The target was the B5T-overexpressed gene protein.

Target sequence: MAAPCKAVIVPGNGGEDMATHGWYSWVKRKLEQIPGFQCLAKNMPDPITARESIWLPFMETELHCDEETIIIGHSSGAIAAMRYAETHRVCAIVLVSAYTSDLGDDNERASGYFSRPWQWEKIKANCPHIVQFGSTDDPFLPWKEQQEVANRLEAKLYRFTDRGHFQNTEFHELVSVVKSMLEVPG

Starting nanobody, numbered sequentially rather than by an antibody scheme: DVQLVESGGGLVQAGGSLRLSCAASGFTISDASLYWGRQAPGKGREWVSGINKNDRFIYYADSVKGRFTISRDNAKNTLYLQMNNLKPEDTALYYCARVEPTLQPKIYWGQGTQVTVSS

Structure prediction before any mutation:
């Protein structure tokens, strides 16, 4: 098994600038301090709806997600990471604020991610390391959907009660998890 | 209350230019994230360009980069889309939208203005 040599941060939808919004640039800076490790975070196309038909090809061709990649996905980006792993091998997915349904929302429905069953076993077959950060006080995401992801993927779940939708500006726990993935013998 | 009215569409030959306008009322455009979308006949809706409330992030779809320019005039409370070097595939109903950037964005749509590009 090849050791991971890079990470990609896939943001939530909403059109916010990754350089200034939330924890994305902070995590990128911390991970780039690791010798020989790269972290890519680009503003996504179709930023409001985050359509699967646009985001998944972008992740493959422009973000170069492959078997040596840790995909760090936030909200819509977590959903994109899971769908990507149904059909592509990646080293790991780190899911922040993951969920399973369109939440009864027209924009989520238009994204395309929720028009068919989740292929949980394919995700697990393609991705050997699955970590999830979830918070019970998320104002958008029912806990039962976050718990469903963890159960179905057998993810290592980091459960919080006070992190909301993870819109914090620093995310020490995420950096620690990624670093622990890189601490392989040899 | 919140209203967005598009204008400036029309018929233009390939290679030509059009400037779309979106007059806003019921809110101040400098405080909002604003987007242009389009829908071609028989196709799904596509986001074309957007500008967030602090002007630090400007989005363009790959299909229009280098040809389209989004801007706004705060004094007129109006959003613009300058469309240069137009192609037949740019033919669509163009509409502007106010978008509240959340997981479940509140999207306030205009009625749209038709752009038709002849070869």
């Amino acid at each position: 098994m090849a050791a991971p040599c890079k990470a990609v941060i896939v943001p939530g939808n909403g059109g916010e600038d990754m350089a200034t919004h939330g924890w994305y640039s902070w995590v990128k800076r911390k991970l780039e301090q690791i010798p020989g490790f790269q972290c890519l975070a680009k503003n996504m196309p179709d930023p409001i709806t985050a359509r699967e038909s646009i985001w998944l090809p972008f992740m493959e061709t422009e973000l170069h997600c492959d078997e040596e990649t840790i995909i760090i996905g936030h909200s819509s980006g977590a959903i994109a990471a899971m769908r990507y792993a149904e059909t592509h091998r990646v080293c790991a997915i780190v899911l922040v604020s993951a969920y399973t349904s369109d939440l009864g929302d027209d924009n989520e429905r238009a994204s395309g991610y929720f028009s068919r069953p989740w292929q949980w076993e394919k995700i697990k077959a393609n991705c050997p390391h699955i970590v999830q950060f979830g918070s019970t006080d998320d104002p958008f995401l029912p806990w039962k959907e976050q718990q469903e992801v963890a159960n179905r993927l057998e993810a290592k779940l980091y459960r919080f009660t006070d992190r909301g939708h993870f819109q914090n500006t620093e995310f020490h726990e995420l950096v620690s998890v990624v670093k622990s993935m890189l601490e392989v013998p040899g | 209350d919140v209203q967005l009215v598009e204008s400036g569409g029309g018929l233009v030959q390939a290679g030509g230019s059009l400037r779309l306008s979106c007059a806003a009322s019921g809110f101040t455009i400098s405080d909002a994230s604003l987007y242009w979308g389009r829908q071609a006949p028989g196709k799904g809706r596509e986001w074309v360009s957007g500008i967030n409330k602090n002007d630090r992030f400007i989005y363009y779809a790959d299909s229009v980069k280098g040809r389209f320019t989004i801007s706004r005039d705060n004094a007129k409370n109006t959003l613009y889309l300058q469309m240069n070097n137009l192609k037949p595939e740019d033919t669509a109903l163009y509409y502007c939208a106010r978008v509240e950037p959340t997981l479940q964005p509140k999207i306030y749509w205009g009625q749209g203005t038709q752009v038709t590009v002849s070869s």

The structures and binding effects described here, however believable, were computed and not measured.

## Design 1: Phe57Leu, Thr102Tyr and Leu103Phe

The starting nanobody served as the first reference, the design to beat. In its CDR2 loop, Phe57 rested against target Gly15, Asp17 and Asn43. In CDR3, Thr102 touched target Phe140, while Leu103 met target Tyr99, Phe140 and Leu141 and made a backbone hydrogen bond to Asn13.

Replacing all three left predicted affinity about the same, and the reference stayed. Phe103 reached additional target residues, including Glu108 and His165, but lost the hydrogen bond. Leu57 let go of target Gly15, and Tyr102 found no steady partner. Gains and losses may have cancelled.

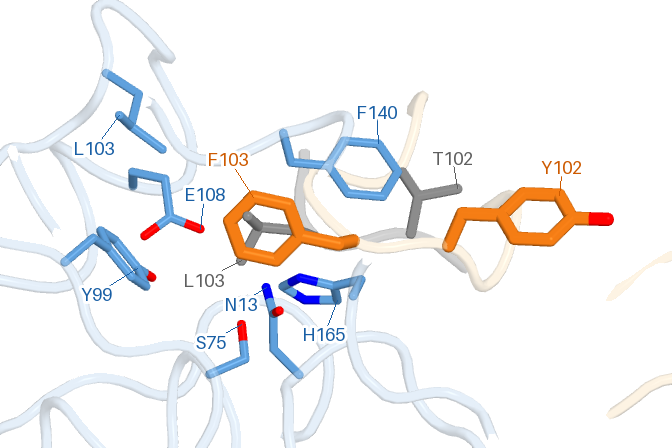
Leu103Phe and Thr102Tyr, with old side chains in gray, new ones in orange, and target residues including Tyr99, Phe140 and His165 in blue. Only one of the repeated predictions is pictured each time, with dashes for its possible hydrogen bonds; the text counts only contacts that most of the models share.

## Design 2: Thr102Arg

This replacement put a long, positively charged side chain where the binder's Thr102 had touched target Phe140. The design scored level with the reference and was set aside.

Arg102 only grazed target Asn13. Nearby, binder Leu103 gained target His165 and binder Gln104 gained Glu108, but the hydrogen bond to Asn13 and a contact with target Asn107 disappeared, suggesting another even trade.

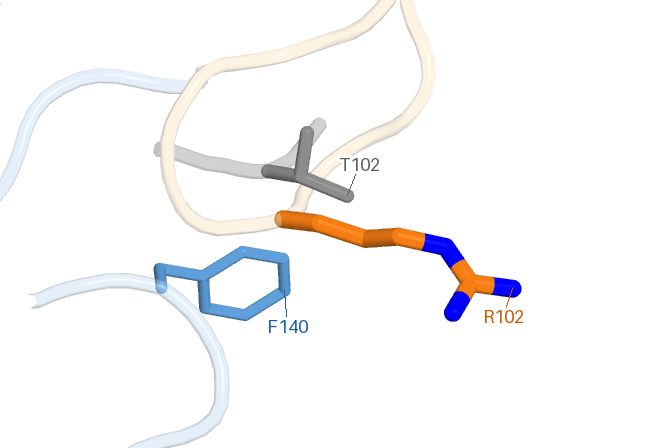
Thr102Arg beside target Phe140.

## Design 3: Leu103Met

The binder's Leu103, which lay against target Tyr99, Phe140 and Leu141, became methionine. Predicted affinity increased, making this the new reference.

Met103 kept those contacts and the backbone hydrogen bond to Asn13, and added target His165. Binder Tyr35 also picked up target Pro47, and binder Gln104 reached Phe140. A flexible, unbranched side chain may have settled more easily into this largely hydrophobic patch.

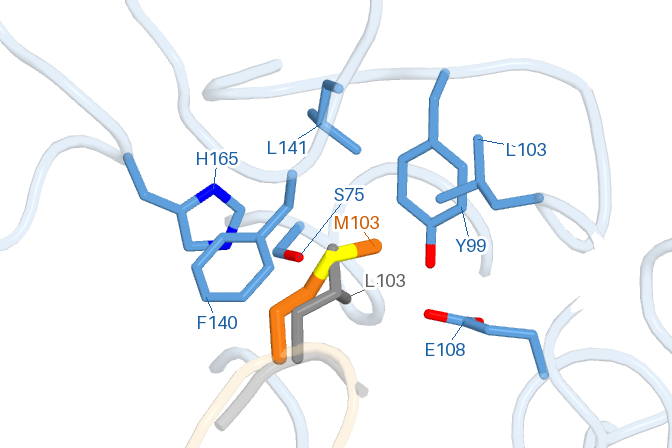
Leu103Met among target Tyr99, Phe140, Leu141 and His165.

## Design 4: Arg56Thr

Arg56 in CDR2, which only brushed target Asp17, was replaced by threonine. The design scored above the reference, and Thr56 was carried forward.

Threonine made the same marginal contact, and no others changed, so the contacts did not explain the gain.

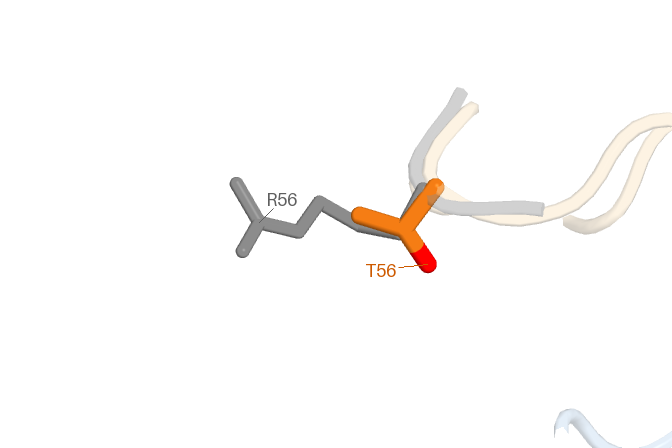
Arg56Thr, with no target residue near enough to be drawn.

## Design 5: Thr56Tyr

The binder's Thr56, at the fringe of target Asp17, was exchanged for tyrosine. By the model, this design was less likely to bind, so threonine stayed.

Tyr56 hardly engaged Asp17 either, although binder Asn52 gained a hydrogen bond to the backbone of target Gly15. With arginine and tyrosine both below threonine, this position may have suited a small side chain.

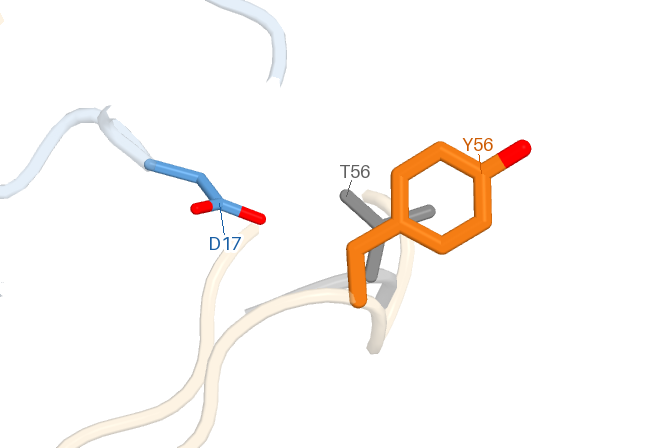
Thr56Tyr near target Asp17.

## Design 6: Met103Pro

Proline replaced the binder's Met103, which had touched target Tyr99, Leu103, Phe140, Leu141 and His165 and hydrogen-bonded to Asn13. Predicted affinity increased, and the design became the reference.

Pro103 kept only Phe140 and His165 and lost the hydrogen bond. Binder Gln104 shifted from target Phe140 to target Leu103, and binder Thr56 settled against Asp17. Proline restricts backbone motion, so a stiffer CDR3 may have outweighed the lost contacts.

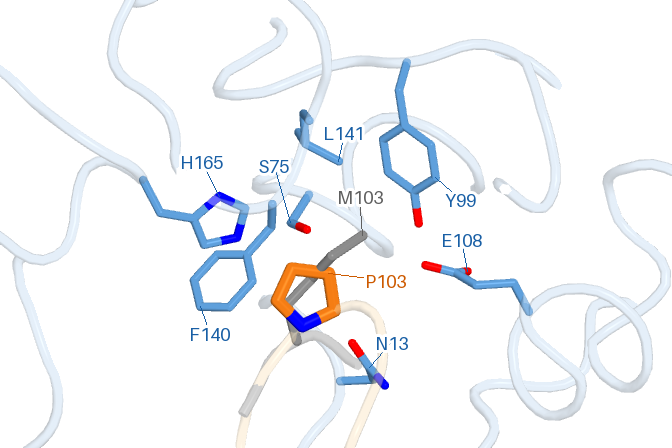
Met103Pro with target Asn13, Tyr99, Phe140 and His165.

## Design 7: Ile107Val

Ile107 in CDR3 made only glancing contact with target Ile48 and Asn107, and valine shortened it by a single carbon. The design scored far below the reference and was dropped.

Val107 skimmed Ile48 alone. Binder Pro105 and Asn52 gained contacts, while binder Thr56, Phe57 and Tyr59 lost packing against target Asp17, Pro47 and Asp46, respectively. Isoleucine may have helped seat the loops, though its own contacts hardly accounted for so large an effect.

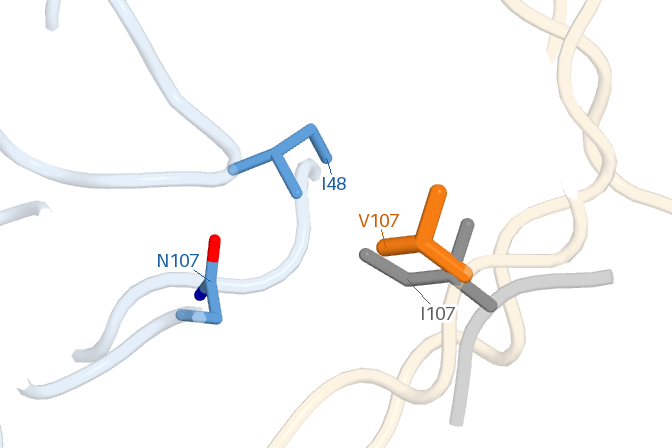
Ile107Val next to target Ile48 and Asn107.

## Design 8: Asn52Lys

Lysine took the place of Asn52, a CDR2 residue in light contact with target Gly15 and Asp17. Predicted affinity decreased sharply, and the reference stood.

Lys52 hydrogen-bonded to the backbone of target Gly14 and Gly15. However, binder Tyr35, Thr56 and Phe57 lost their respective contacts with target Pro47, Asp17 and Gly15. The longer side chain probably made its bonds at the expense of the surrounding fit.

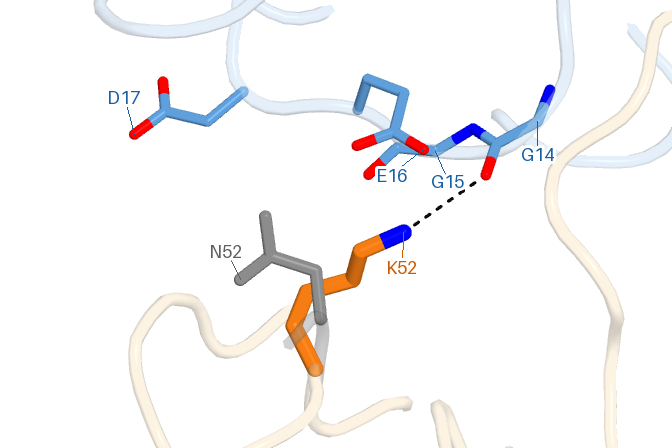
Asn52Lys alongside target Gly14, Gly15, Glu16 and Asp17.

## Design 9: Pro105Lys

Pro105 in CDR3, which leaned on target Asn107, was changed to lysine. The model rated this design less likely to bind, and it was not kept.

Lys105 lay against target Asn13 and hydrogen-bonded to it, and binder Ile107 gained target Asn107. Meanwhile, binder Thr56 lost Asp17, and Phe57 lost target Gly15 and Pro47. Accommodating a long, charged side chain may have loosened CDR2's hold.

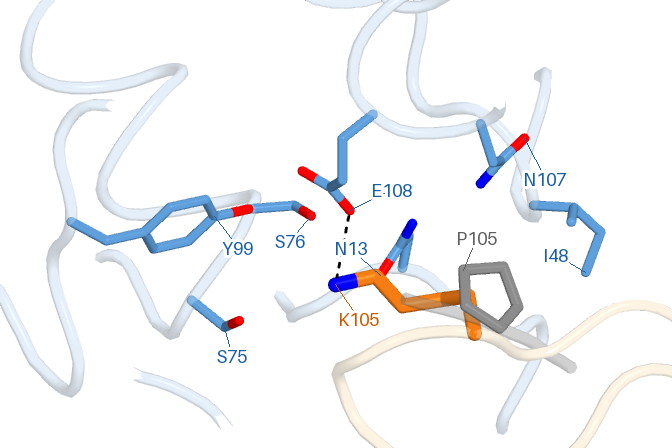
Pro105Lys with target residues including Asn13, Ile48 and Asn107.

## Design 10: Asn52Arg

The binder's Asn52, just within reach of target Gly15 and Asp17, became arginine. This design scored far below the reference, so asparagine remained.

The complex could not be modelled with confidence, leaving no contacts to interpret. Together with the lysine result, this suggested that long, positive side chains fitted poorly here, despite the acidic target residues nearby.

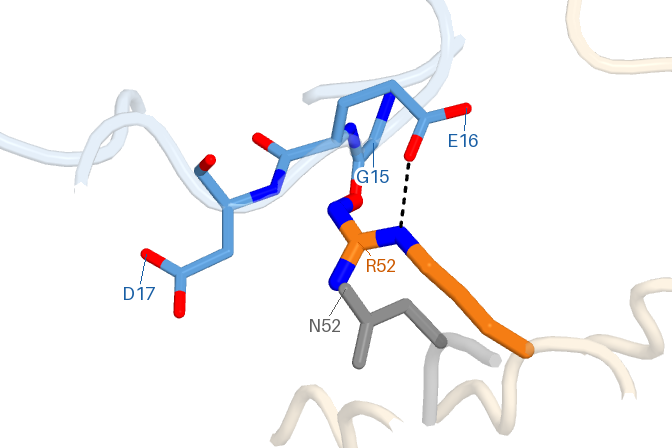
Asn52Arg with target Gly15, Glu16 and Asp17.

## Design 11: Phe57Met

In the reference, binder Phe57 spread across target Gly15, Asp17, Asn43 and Pro47. With methionine in its place, predicted affinity decreased, and the reference was retained.

Met57 held all of these except Pro47, and binder Pro105 lost target Asn107. A flexible chain probably covered this loop surface less well than the flat ring.

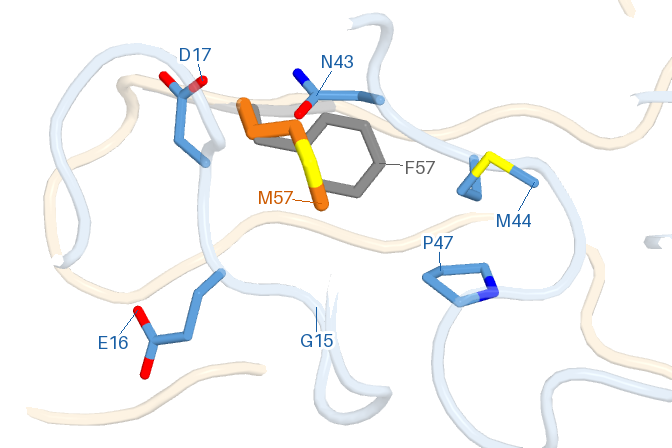
Phe57Met among target Gly15, Asp17, Asn43 and Pro47.

## Design 12: Phe57Thr

The same binder ring, with the same partners, was replaced by small, polar threonine. By the model, the result was far less likely to bind, and Phe57 stayed.

Thr57 hydrogen-bonded to target Asp17 but gave up the ring's packing, and binder Thr56 slipped off Asp17. A hydrogen bond, which must compete with water, was apparently poor compensation for the lost nonpolar surface.

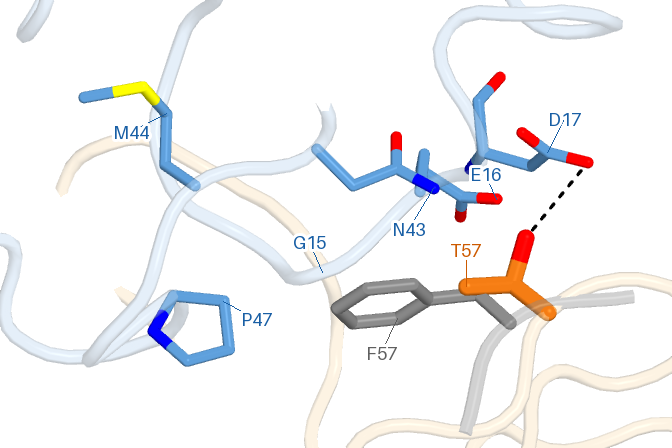
Phe57Thr with target Gly15, Asp17, Asn43 and Pro47.

## Design 13: Gln104Pro

Gln104 in CDR3, in contact with target Leu103, Asp105 and Glu108, became proline. The design scored above the reference and took its place.

Pro104 kept the same partners. Binder Ile107 closed onto target Ile48 and Asn107, binder Pro105 moved from Asn107 to target Asn13, and binder Thr56 lost Asp17. Consecutive prolines may have held CDR3 in a shape that suited the target.

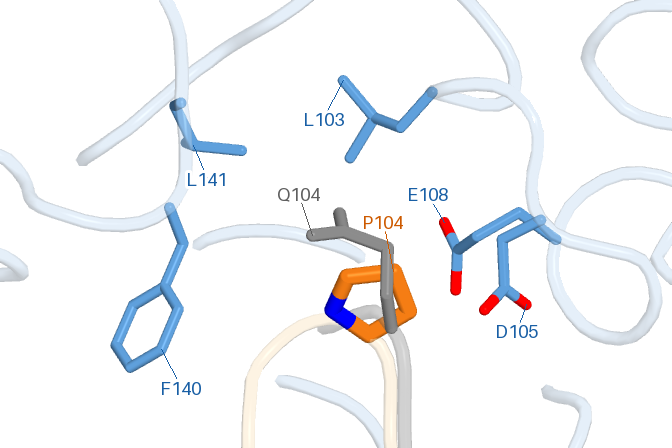
Gln104Pro beside target Leu103, Asp105 and Glu108.

## Design 14: Tyr35Phe

Tyr35 in CDR1 sat against target Pro47 and Ile48, and this replacement removed its hydroxyl group. Predicted affinity was essentially unchanged, so the reference kept tyrosine.

Phe35 made the same contacts, suggesting that the ring did the work and the hydroxyl added little.

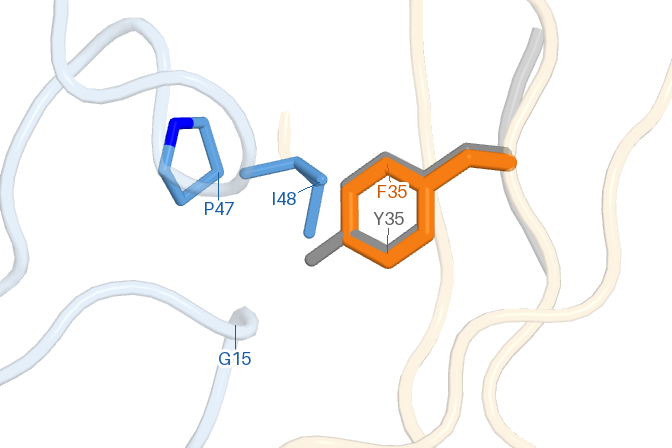
Tyr35Phe near target Gly15, Pro47 and Ile48.

## Design 15: Phe57Leu, Pro103Phe and Pro105Val

Before these replacements, binder Phe57 covered target Gly15, Asp17, Asn43 and Pro47. Binder Pro103 touched target Phe140 and His165, and Pro105 touched target Asn13. Predicted affinity increased, and all three changes were carried forward.

Phe103 kept proline's partners and added target Tyr99, Leu103, Glu108 and Leu141. Val105 met both Asn13 and Asn107, while Leu57 retained only Asp17 and Asn43. Binder Asn52 gained a hydrogen bond to the target's Gly15 backbone, and binder Thr102 and Pro104 lost some packing.

Fuller coverage of the hydrophobic patch was a plausible reason, but no replacement could be credited alone. Leu57 and Phe103 had also appeared in design 1 without a gain, so their surroundings probably mattered.

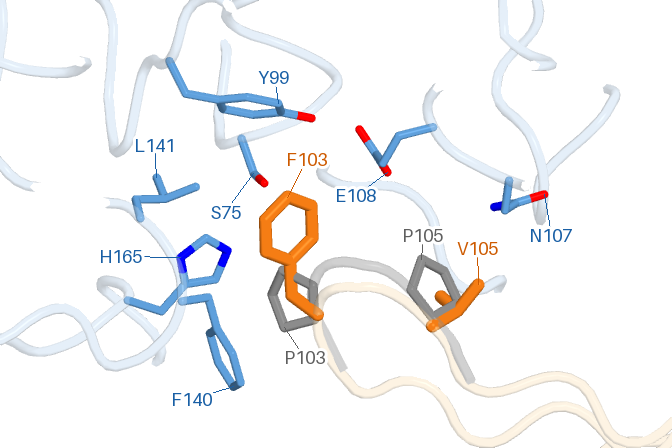
Pro103Phe and Pro105Val with target residues including Tyr99, Asn107, Phe140 and His165.

## What the predictions favored

Design 15 was the best overall and scored far above the starting nanobody. It differed from the start by Arg56Thr, Phe57Leu, Leu103Phe, Gln104Pro and Pro105Val, and its interface was modelled with confidence.

Final sequence: DVQLVESGGGLVQAGGSLRLSCAASGFTISDASLYWGRQAPGKGREWVSGINKNDTLIYYADSVKGRFTISRDNAKNTLYLQMNNLKPEDTALYYCARVEPTFPVKIYWGQGTQVTVSS

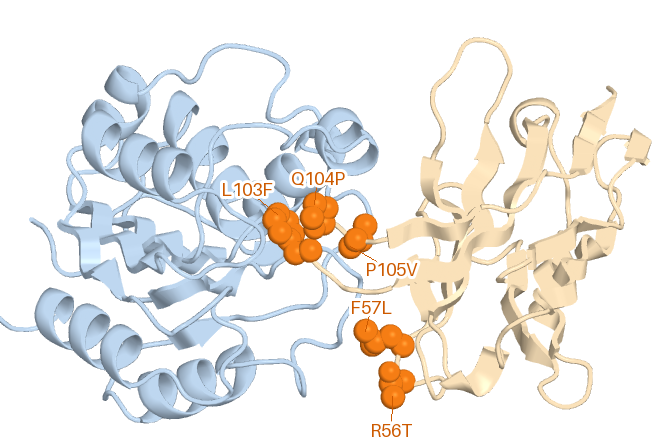
The whole final complex, with the target in pale blue, the binder in pale orange and side chains that differ from the start as orange spheres.

The predictions favored a largely nonpolar CDR3 tip. Binder position 103 faced the target patch around Phe140 and His165, where methionine scored above leucine, proline scored higher still, and phenylalanine featured in the best combination. Proline suited binder position 104, proline or valine suited 105, and isoleucine was preferred at 107.

Unchanged binder residues carried much of the remaining interface. Tyr35, Trp47 and Val99 gathered around target Ile48, with either tested aromatic ring serving at 35. Tyr59 lay on target Pro45 and Pro47, and Pro101 on target Gly14 and Glu16. Binder Arg45, Trp47 and Tyr59 added hydrogen bonds to target Arg51, Thr49 and Asp46, respectively. In CDR2, the model preferred compact, polar residues at 52 and 56 and a hydrophobic one at 57, either phenylalanine or, in the final combination, leucine.

The predictions argued against long, positive side chains at binder position 52, lysine at 105, bulk at 56, methionine or threonine at 57, and shortening Ile107. New hydrogen bonds alone were a poor guide: Lys52, Lys105 and Thr57 all formed them while packing was lost, and predicted affinity decreased each time.